A binder for this site on the DUF309 domain-containing protein from Thermodesulfobacteriota has to deal with mixed chemistry. The largely helical surface sets leucine, valine and aromatic rings among histidines, arginines and acidic side chains. Covering the nonpolar groups is generally favorable, but the charged groups beside them need either a partner or continued access to water.

Target sequence: MMIPHEQSPPSHLLVAIRQFNNREWYECHETLEEMWRGSQGELRAFLQGTLRVAVALHHWRNGNLRGCLKLLDSGVDCLCRVPGVFLSVDVTSFIREIKRMKTALEDRGNERSPLVVHACIPIIRVI

The starting design is a helical minibinder of 79 residues, with no reliably predicted position on the target.

Starting sequence: SEVEELEEEIEFAEEMLREVKEELEEVEKEAKDEGDAELEEEIKDLKEEIKFLERFLEMLREMKAEAEEEERKEEAEQQ

A model of the two together, with the target as the first chain:
């Protein structure tokens, strides 16, 4: 009896996911850009959305709140065109976490409690 | 439209780039007066951010060019 083989994202996508989840958003953006140039369809929408979120978080860490909020919005718009599970990625949970972080940033005004916002930093989940 | 959305993203990214360049100029002026090692590290970080934004802008402009070409093709096919 053969053991069912587990689905996994393509290897380049796994690198980007690891970089994203390790908060290496600069490197993640470079990996996603390389994949984006050869992509079409739902993969392209997924990459464009995820790339915008990585750029947003990079800006947020560098103190640019306005750049972060703008890109989180456009990133969600792109990801909404992608199935809720895509290449074994839980896109639905990713979108929910992005929206939760955006809300946390807006509701606390311009003062940032690192602990509150850190609890809302989105991660990409493989299922 | 996708072209209009990309134009807005490009305009916003260009604004961010201008802001980072202005900050770099301020920090460089202060570092020249003080010779502070922490300011030199900040200058390096700001220059890396400028490179990051310039690459991101190139990508957005490529996406816009692709969207414009797709619109032209669709219009030609509907005639």
């Amino acid at each position: 009896m053969m053991i069912p083989h587990e689905q996994s994202p393509p290897s380049h996508l796994l690198v980007a996911i690891r970089q994203f989840n390790n908060r290496e958003w600069y490197e993640c953006h470079e990996t996603l850009e390389e994949m984006w140039r050869g992509s079409q369809g739902e993969l392209r929408a997924f990459l464009q959305g995820t790339l915008r979120v990585a750029v947003a978080l990079h800006h947020w860490r560098n103190g640019n709140l306005r750049g972060c909020l703008k890109l989180l919005d456009s990133g969600v718009d792109c990801l909404c065109r992608v199935p809720g599970v895509f290449l074994s990625v839980d896109v639905t949970s990713f979108i929910r976490e992005i929206k939760r972080m955006k809300t946390a940033l807006e509701d606390r005004g311009n003062e940032r409690s690192p602990l509150v916002v850190h609890a809302c930093i989105p991660i990409i989940r493989v299922i | 439209s996708e072209v209009e959305e990309l134009e807005e993203e490009i305009e916003f990214a260009e604004e961010m780039l201008r802001e980072v360049k202005e900050e770099l100029e301020e920090v460089e002026k202060e570092a020249k007066d003080e010779g502070d090692a922490e300011l030199e590290e900040e200058i390096k970080d700001l220059k890396e951010e400028i490179k990051f934004l310039e690459r991101f802008l190139e990508m957005l402009r490529e996406m816009k060019a692709e969207a414009e070409e797709e619109e032209r093709k669709e219009e030609a096919e509907q005639q």

All structures and outcomes here are computed, so the rankings reflect predicted interfaces and not measured affinities. Each trial mutates the baseline, meaning the best binder so far, and is compared with it.

## Trial 1: E49

With E49->Q in the binder's second helix, predicted binding is essentially unchanged. Glutamine keeps the length of glutamate without its charge and lies against target N62. The starting design offers no dependable contacts for comparison, and it remains the baseline.

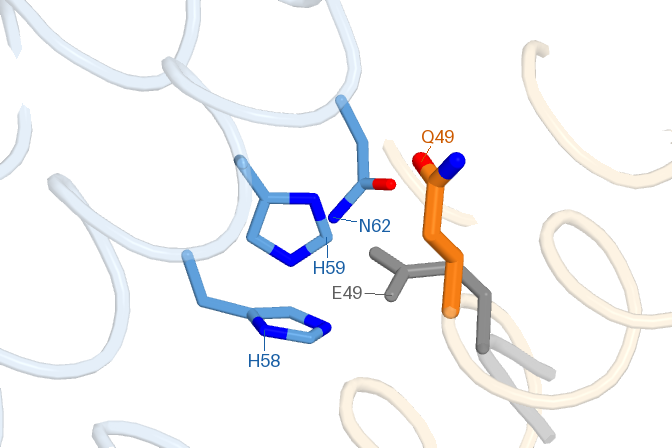
E49->Q, with the old side chain in gray, the new one in orange and target H58, H59 and N62 in blue. In every panel, a dashed line is a polar contact in that particular model; only those that persist from model to model count as bonds in the text.

## Trial 2: E49 and L60

The pair E49->R and L60->Y ranks worse. One mutation reverses a charge on the second helix, and the other adds a bulky ring with a polar tip. Neither this variant nor the baseline can be placed reliably, so contacts cannot explain the decline. Both mutations are dropped.

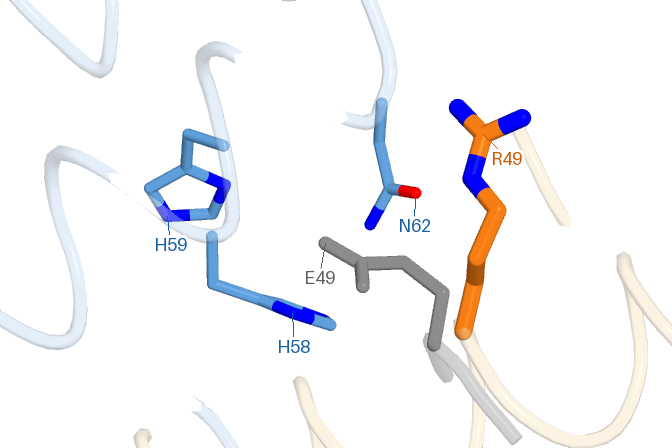
E49->R, shown with target H58, H59 and N62.

## Trial 3: E66

E66->V, late in the second helix, leaves the ranking about level. The valine only grazes target R44, and a short nonpolar side chain has little to offer an arginine's charge. E66 stays.

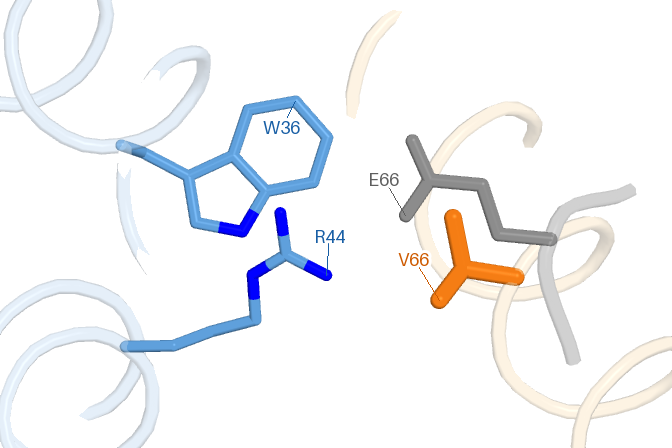
E66->V, shown with target W36 and R44.

## Trial 4: F12

F12->E in the first helix comes out ahead in the prediction. The binder now has a defined placement, with E12 lying along target R66 and forming a salt bridge to it. A carboxylate complements this loop arginine in a way phenylalanine cannot, which plausibly helps locate the helix. The mutation enters the baseline.

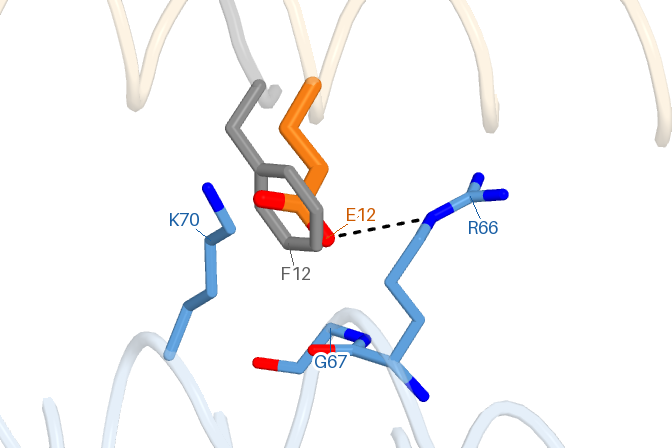
F12->E, shown with target R66, G67 and K70.

## Trial 5: D33 and F52

Combining D33->K with F52->Y gives a far poorer predicted binder. Binder D33, in the first helix, has no lasting contact with the target, whereas F52, in the second, nestles against target Y26, H29, V55 and H58. The variant loses its defined placement. Position 52 is the likelier cause, though this pair alone cannot establish that, and neither mutation is kept.

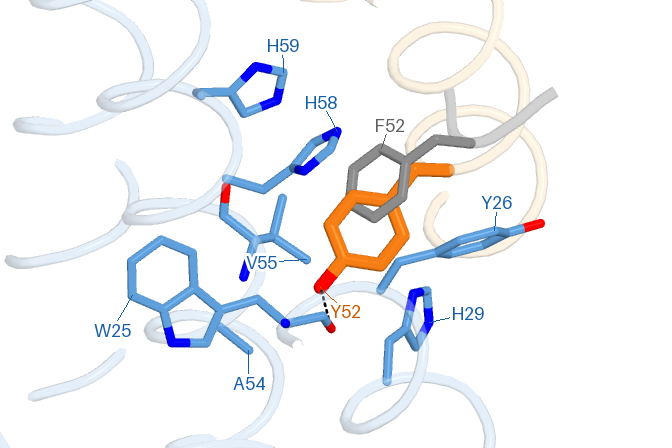
F52->Y, shown with target residues including Y26, H29, V55 and H58.

## Trial 6: F52 and E62

F52->T together with E62->Q ranks about the same as the baseline. Threonine still meets target H29, V55 and H58 but gives up Y26, which binder E48 now touches. Q62 stays against target W36 while losing the salt bridge to R37. Binder E49 also moves its hydrogen bond from target H58 to H59. Gains and losses may cancel, and the baseline stands.

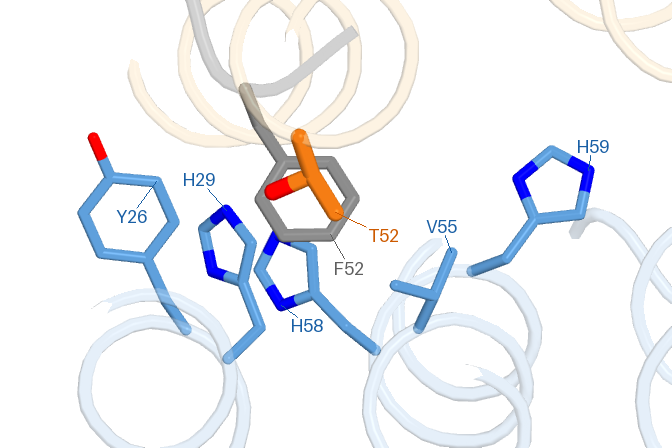
F52->T, shown with target Y26, H29, V55, H58 and H59.

## Trial 7: E15 and R55

With E15->A and R55->E, predicted binding is sharply reduced. In the baseline, binder E15 forms a salt bridge with target R66, and binder R55 with target E33. Alanine removes the first pairing, while glutamate would turn the second into a repulsion. The variant has no settled position, the blame cannot be divided, and both original residues stay.

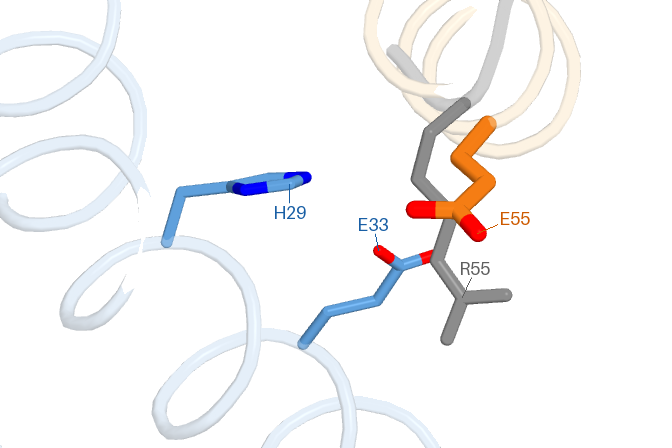
R55->E, shown with target H29 and E33.

## Trial 8: E9

Shortening a first-helix acid by E9->D comes out behind in the prediction. Like glutamate, aspartate forms a salt bridge with target R52, rests on L71 and hydrogen-bonds to S74. Binder E12 even gains contact with target G67. The contacts do not explain the loss, although a shorter reach may strain their geometry. E9 is retained.

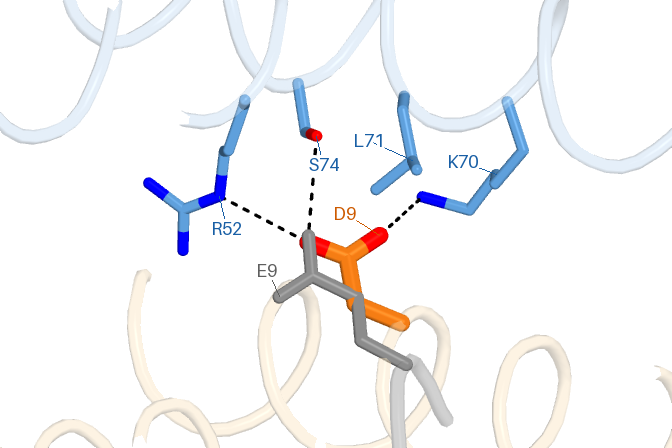
E9->D, shown with target R52, K70, L71 and S74.

## Trial 9: F52

On its own, F52->Y ranks far worse. The phenylalanine's fit against target Y26, H29, V55 and H58 gives way to an uncertain placement, so this mutation is enough to account for the size of the drop in trial 5. Tyrosine adds only a hydroxyl, which suggests there is no room or no polar partner beyond the tip of the ring. The baseline is unchanged.

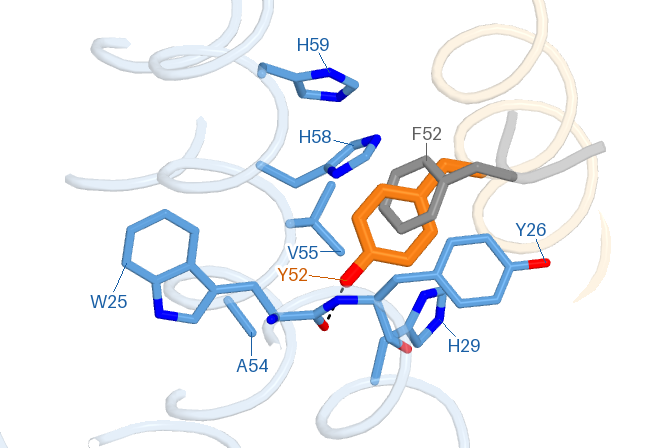
F52->Y, shown with target W25, Y26, H29, A54, V55, H58 and H59.

## Trial 10: F56

F56->L in the second helix makes a poorer predicted binder. Phenylalanine spans the nonpolar patch of target L51, V55 and L71, while leucine reaches only V55. Both side chains are hydrophobic, so the ring's breadth is probably what matters. F56 stays.

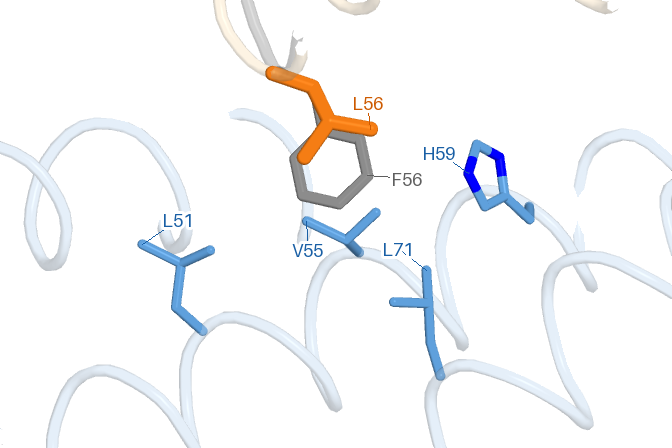
F56->L, shown with target L51, V55, H59 and L71.

## Trial 11: A13

With A13->V in the first helix, predicted binding is improved. Alanine has no consistent contact, and valine just brushes target L71. Elsewhere, binder E9 gains packing against target R52, binder E12 meets target G67, and binder E49 hydrogen-bonds to target H59, although binder E15 loses its salt bridge to target R66. The added bulk may help mainly by adjusting how the helices sit. V13 is carried forward.

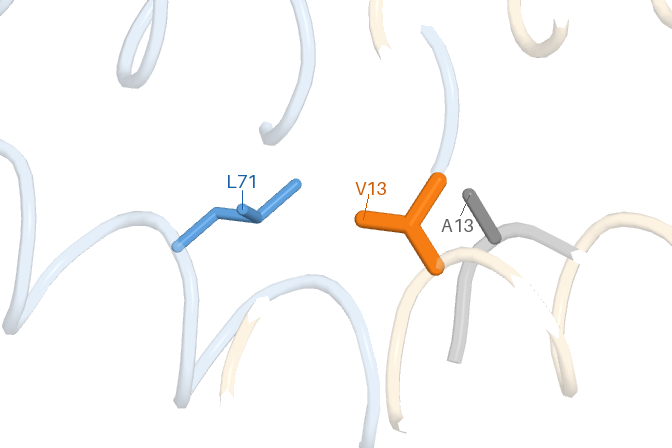
A13->V, shown with target L71.

## Trial 12: V20 and L60

V20->E with L60->N comes out far behind in the prediction. Binder V20 lightly touches target H59, a contact that glutamate does not hold, and position 60 skims target R52 as either residue. Packing is lost between binder E9 and target R52, and between binder E12 and M16 and target G67. Making these nonpolar positions polar may disturb the binder's own helix packing, but their effects are not separated. Both are discarded.

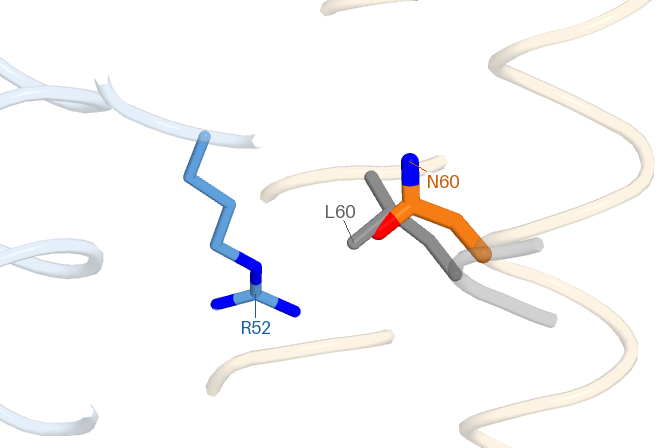
L60->N, shown with target R52.

## Trial 13: E9

E9->F yields a much poorer predicted binder. A phenyl ring might cover target L71, but it cannot replace glutamate's salt bridge to R52 or hydrogen bond to S74, and the variant finds no dependable position. Together with the aspartate result, this suggests that both charge and length count here. The baseline keeps E9.

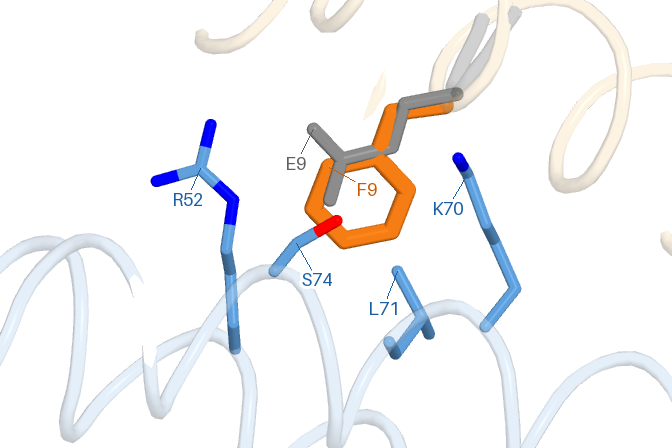
E9->F, overlaid on the earlier design's pose with target R52, K70, L71 and S74.

## Trial 14: F52 and E62

F52->H combined with E62->K ranks better. Histidine preserves the ring contacts with target Y26, H29, V55 and H58 and adds a hydrogen bond to H29. K62 still lies against target W36, but a positive charge now sits near R37 in place of a salt bridge. Binder E49 also gains packing on target H59. The compact polar ring looks the likelier benefit, yet neither mutation is tested alone. Both join the baseline.

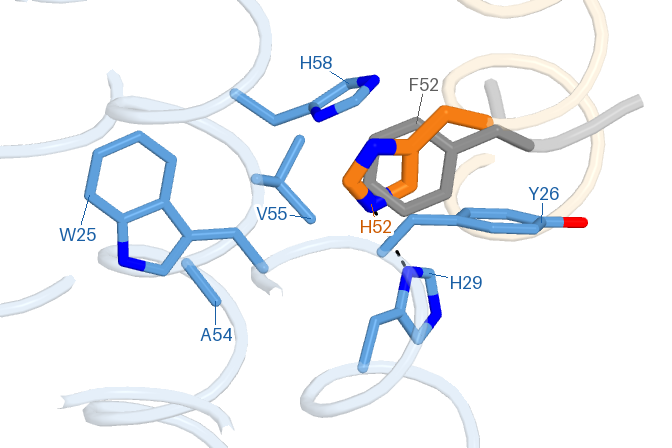
F52->H, shown with target residues including Y26, H29, V55 and H58.

## Trial 15: L57 and M59

After L57->I and M59->V in the second helix, predicted binding is greatly reduced. Binder L57 has no regular target partner, while M59 reaches target W36 and L51. The variant's placement is uncertain. Valine may be too short to stand in for methionine, and both new residues are beta-branched, which tends to suit helices less well. Either mutation could be responsible, and neither is adopted.

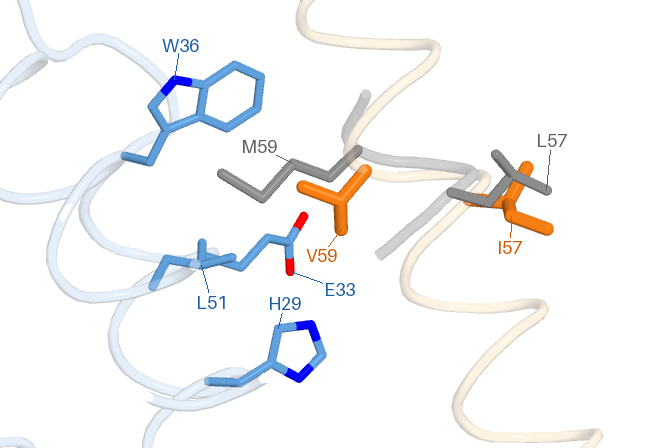
M59->V and L57->I, shown with target H29, E33, W36 and L51.

## Trial 16: E5 and L60

E5->H and L60->F together make a better predicted binder. Position 5, previously without a stable contact, now grazes target D77. At position 60, leucine's glancing contact with target R52 becomes ring packing against V55 and L71.

The binder also shifts on the target. Its E2 gains a salt bridge to target R52, its E12 packs against target R66, and its M16 leaves target G67 and L71 for N64, while its E19 loses a salt bridge to target R66. Fuller coverage of the nonpolar patch is a plausible reason for the gain, but the credit belongs to the pair, and both are carried forward.

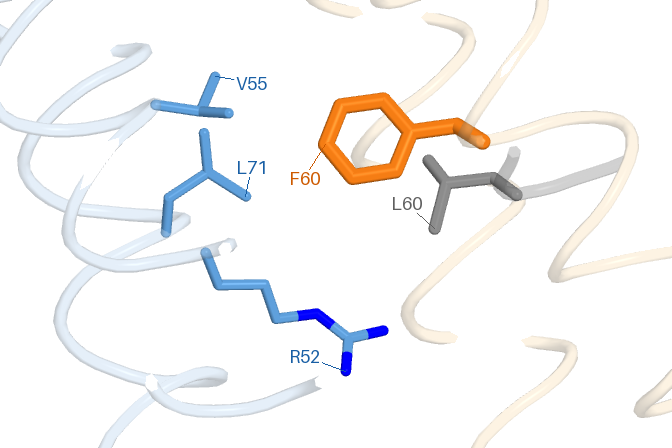
L60->F, shown with target R52, V55 and L71.

## Trial 17: V13 and F56

V13->T with F56->T ranks far worse. In the shifted baseline, binder V13 just reaches target H59, and binder F56 sits among target Y26, H29, V55, H58 and H59. With the threonines, no clear binding arrangement emerges. Losing the large ring probably matters more than making position 13 polar, though the trial does not isolate it. Both mutations are left out.

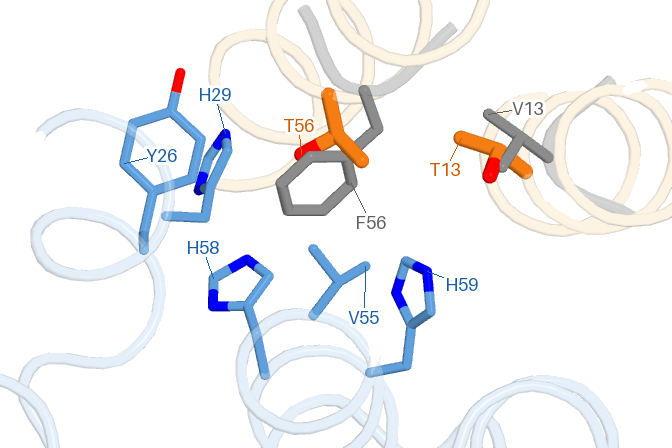
F56->T and V13->T, shown with target Y26, H29, V55, H58 and H59.

## Trial 18: R55

R55->K leaves predicted binding about the same. In this baseline, arginine rests on target Y26 and forms a salt bridge with E30, whereas lysine keeps only the Y26 contact. That particular bridge appears dispensable when a long, positive side chain remains. R55 stays.

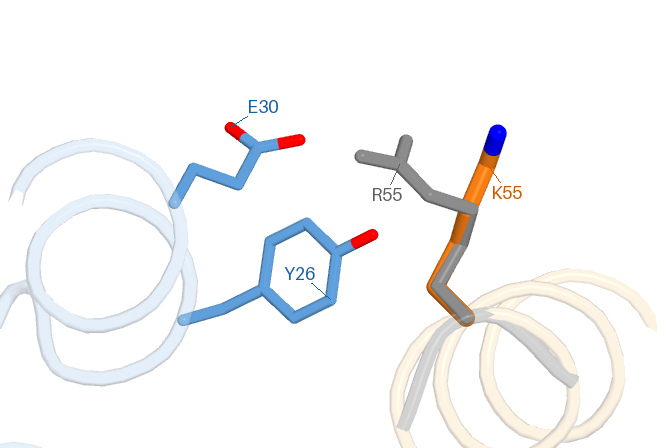
R55->K, shown with target Y26 and E30.

## Trial 19: E12 and F56

E12->R plus F56->H comes out far behind in the prediction. Arginine would face target R66 with a like charge where E12 forms a salt bridge. Histidine would put a smaller, more polar ring where F56 fits against target Y26, H29, V55, H58 and H59. Either change could explain why the variant cannot be placed reliably, and neither is kept.

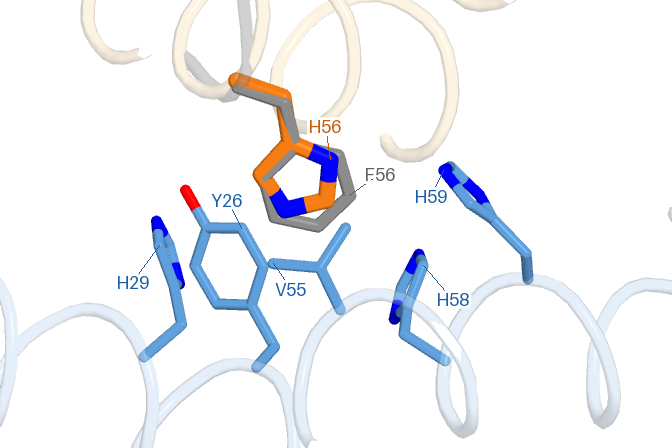
F56->H, overlaid on the earlier design's pose with target Y26, H29, V55, H58 and H59.

## The resulting design

The best design is the baseline established in trial 16, carrying E5->H, F12->E, A13->V, F52->H, L60->F and E62->K. It ranks far better than the start, and its interface is predicted with confidence.

Final sequence: SEVEHLEEEIEEVEEMLREVKEELEEVEKEAKDEGDAELEEEIKDLKEEIKHLERFLEMFRKMKAEAEEEERKEEAEQQ

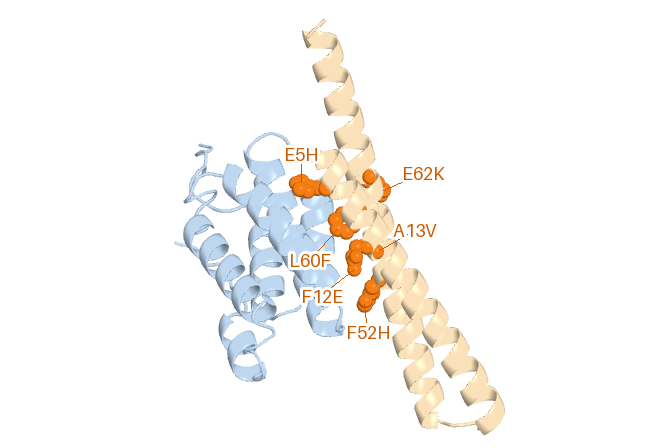
The final complex, with the target in pale blue, the binder in pale orange and side chains that differ from the start as orange spheres.

## What this target wants

On the binder's first helix, the predictions favor acids facing the target's arginines. Binder E2 and E9 pair with target R52, and binder E12 and E15 with target R66 in the final model. The clearest evidence is for glutamate at 12, which outranks phenylalanine, and at 9, where it outranks both aspartate and phenylalanine. At position 13, valine is preferred to alanine.

On the second helix, they favor large nonpolar side chains across the middle of the site. Binder F56 covers target V55 and the neighboring tyrosine and histidines, and binder F60 covers target V55 and L71. Binder M59 and M63 reach target L51, with M63 also against W36, although M59 is changed only in a pair and M63 is untested. Position 52 accepts phenylalanine and, alongside a change at 62, threonine or histidine. In the final model H52 rests on target Y26 and H58 without its earlier hydrogen bond to H29.

The polar edges appear more forgiving. Binder E49 hydrogen-bonds to target H58 and N62, and binder E66 pairs with target R44, though neither is varied in a well-placed baseline. Position 55 takes either arginine or lysine, and position 62 keeps contact with target W36 whether acidic, neutral or basic.

The predictions argue most directly against tyrosine at 52, leucine at 56 and a shorter or aromatic residue at 9. Paired mutations also counsel against reversing the charge at 12 or 55, putting smaller polar residues at 56, making 20 and 60 polar, or placing beta-branched residues at 57 and 59.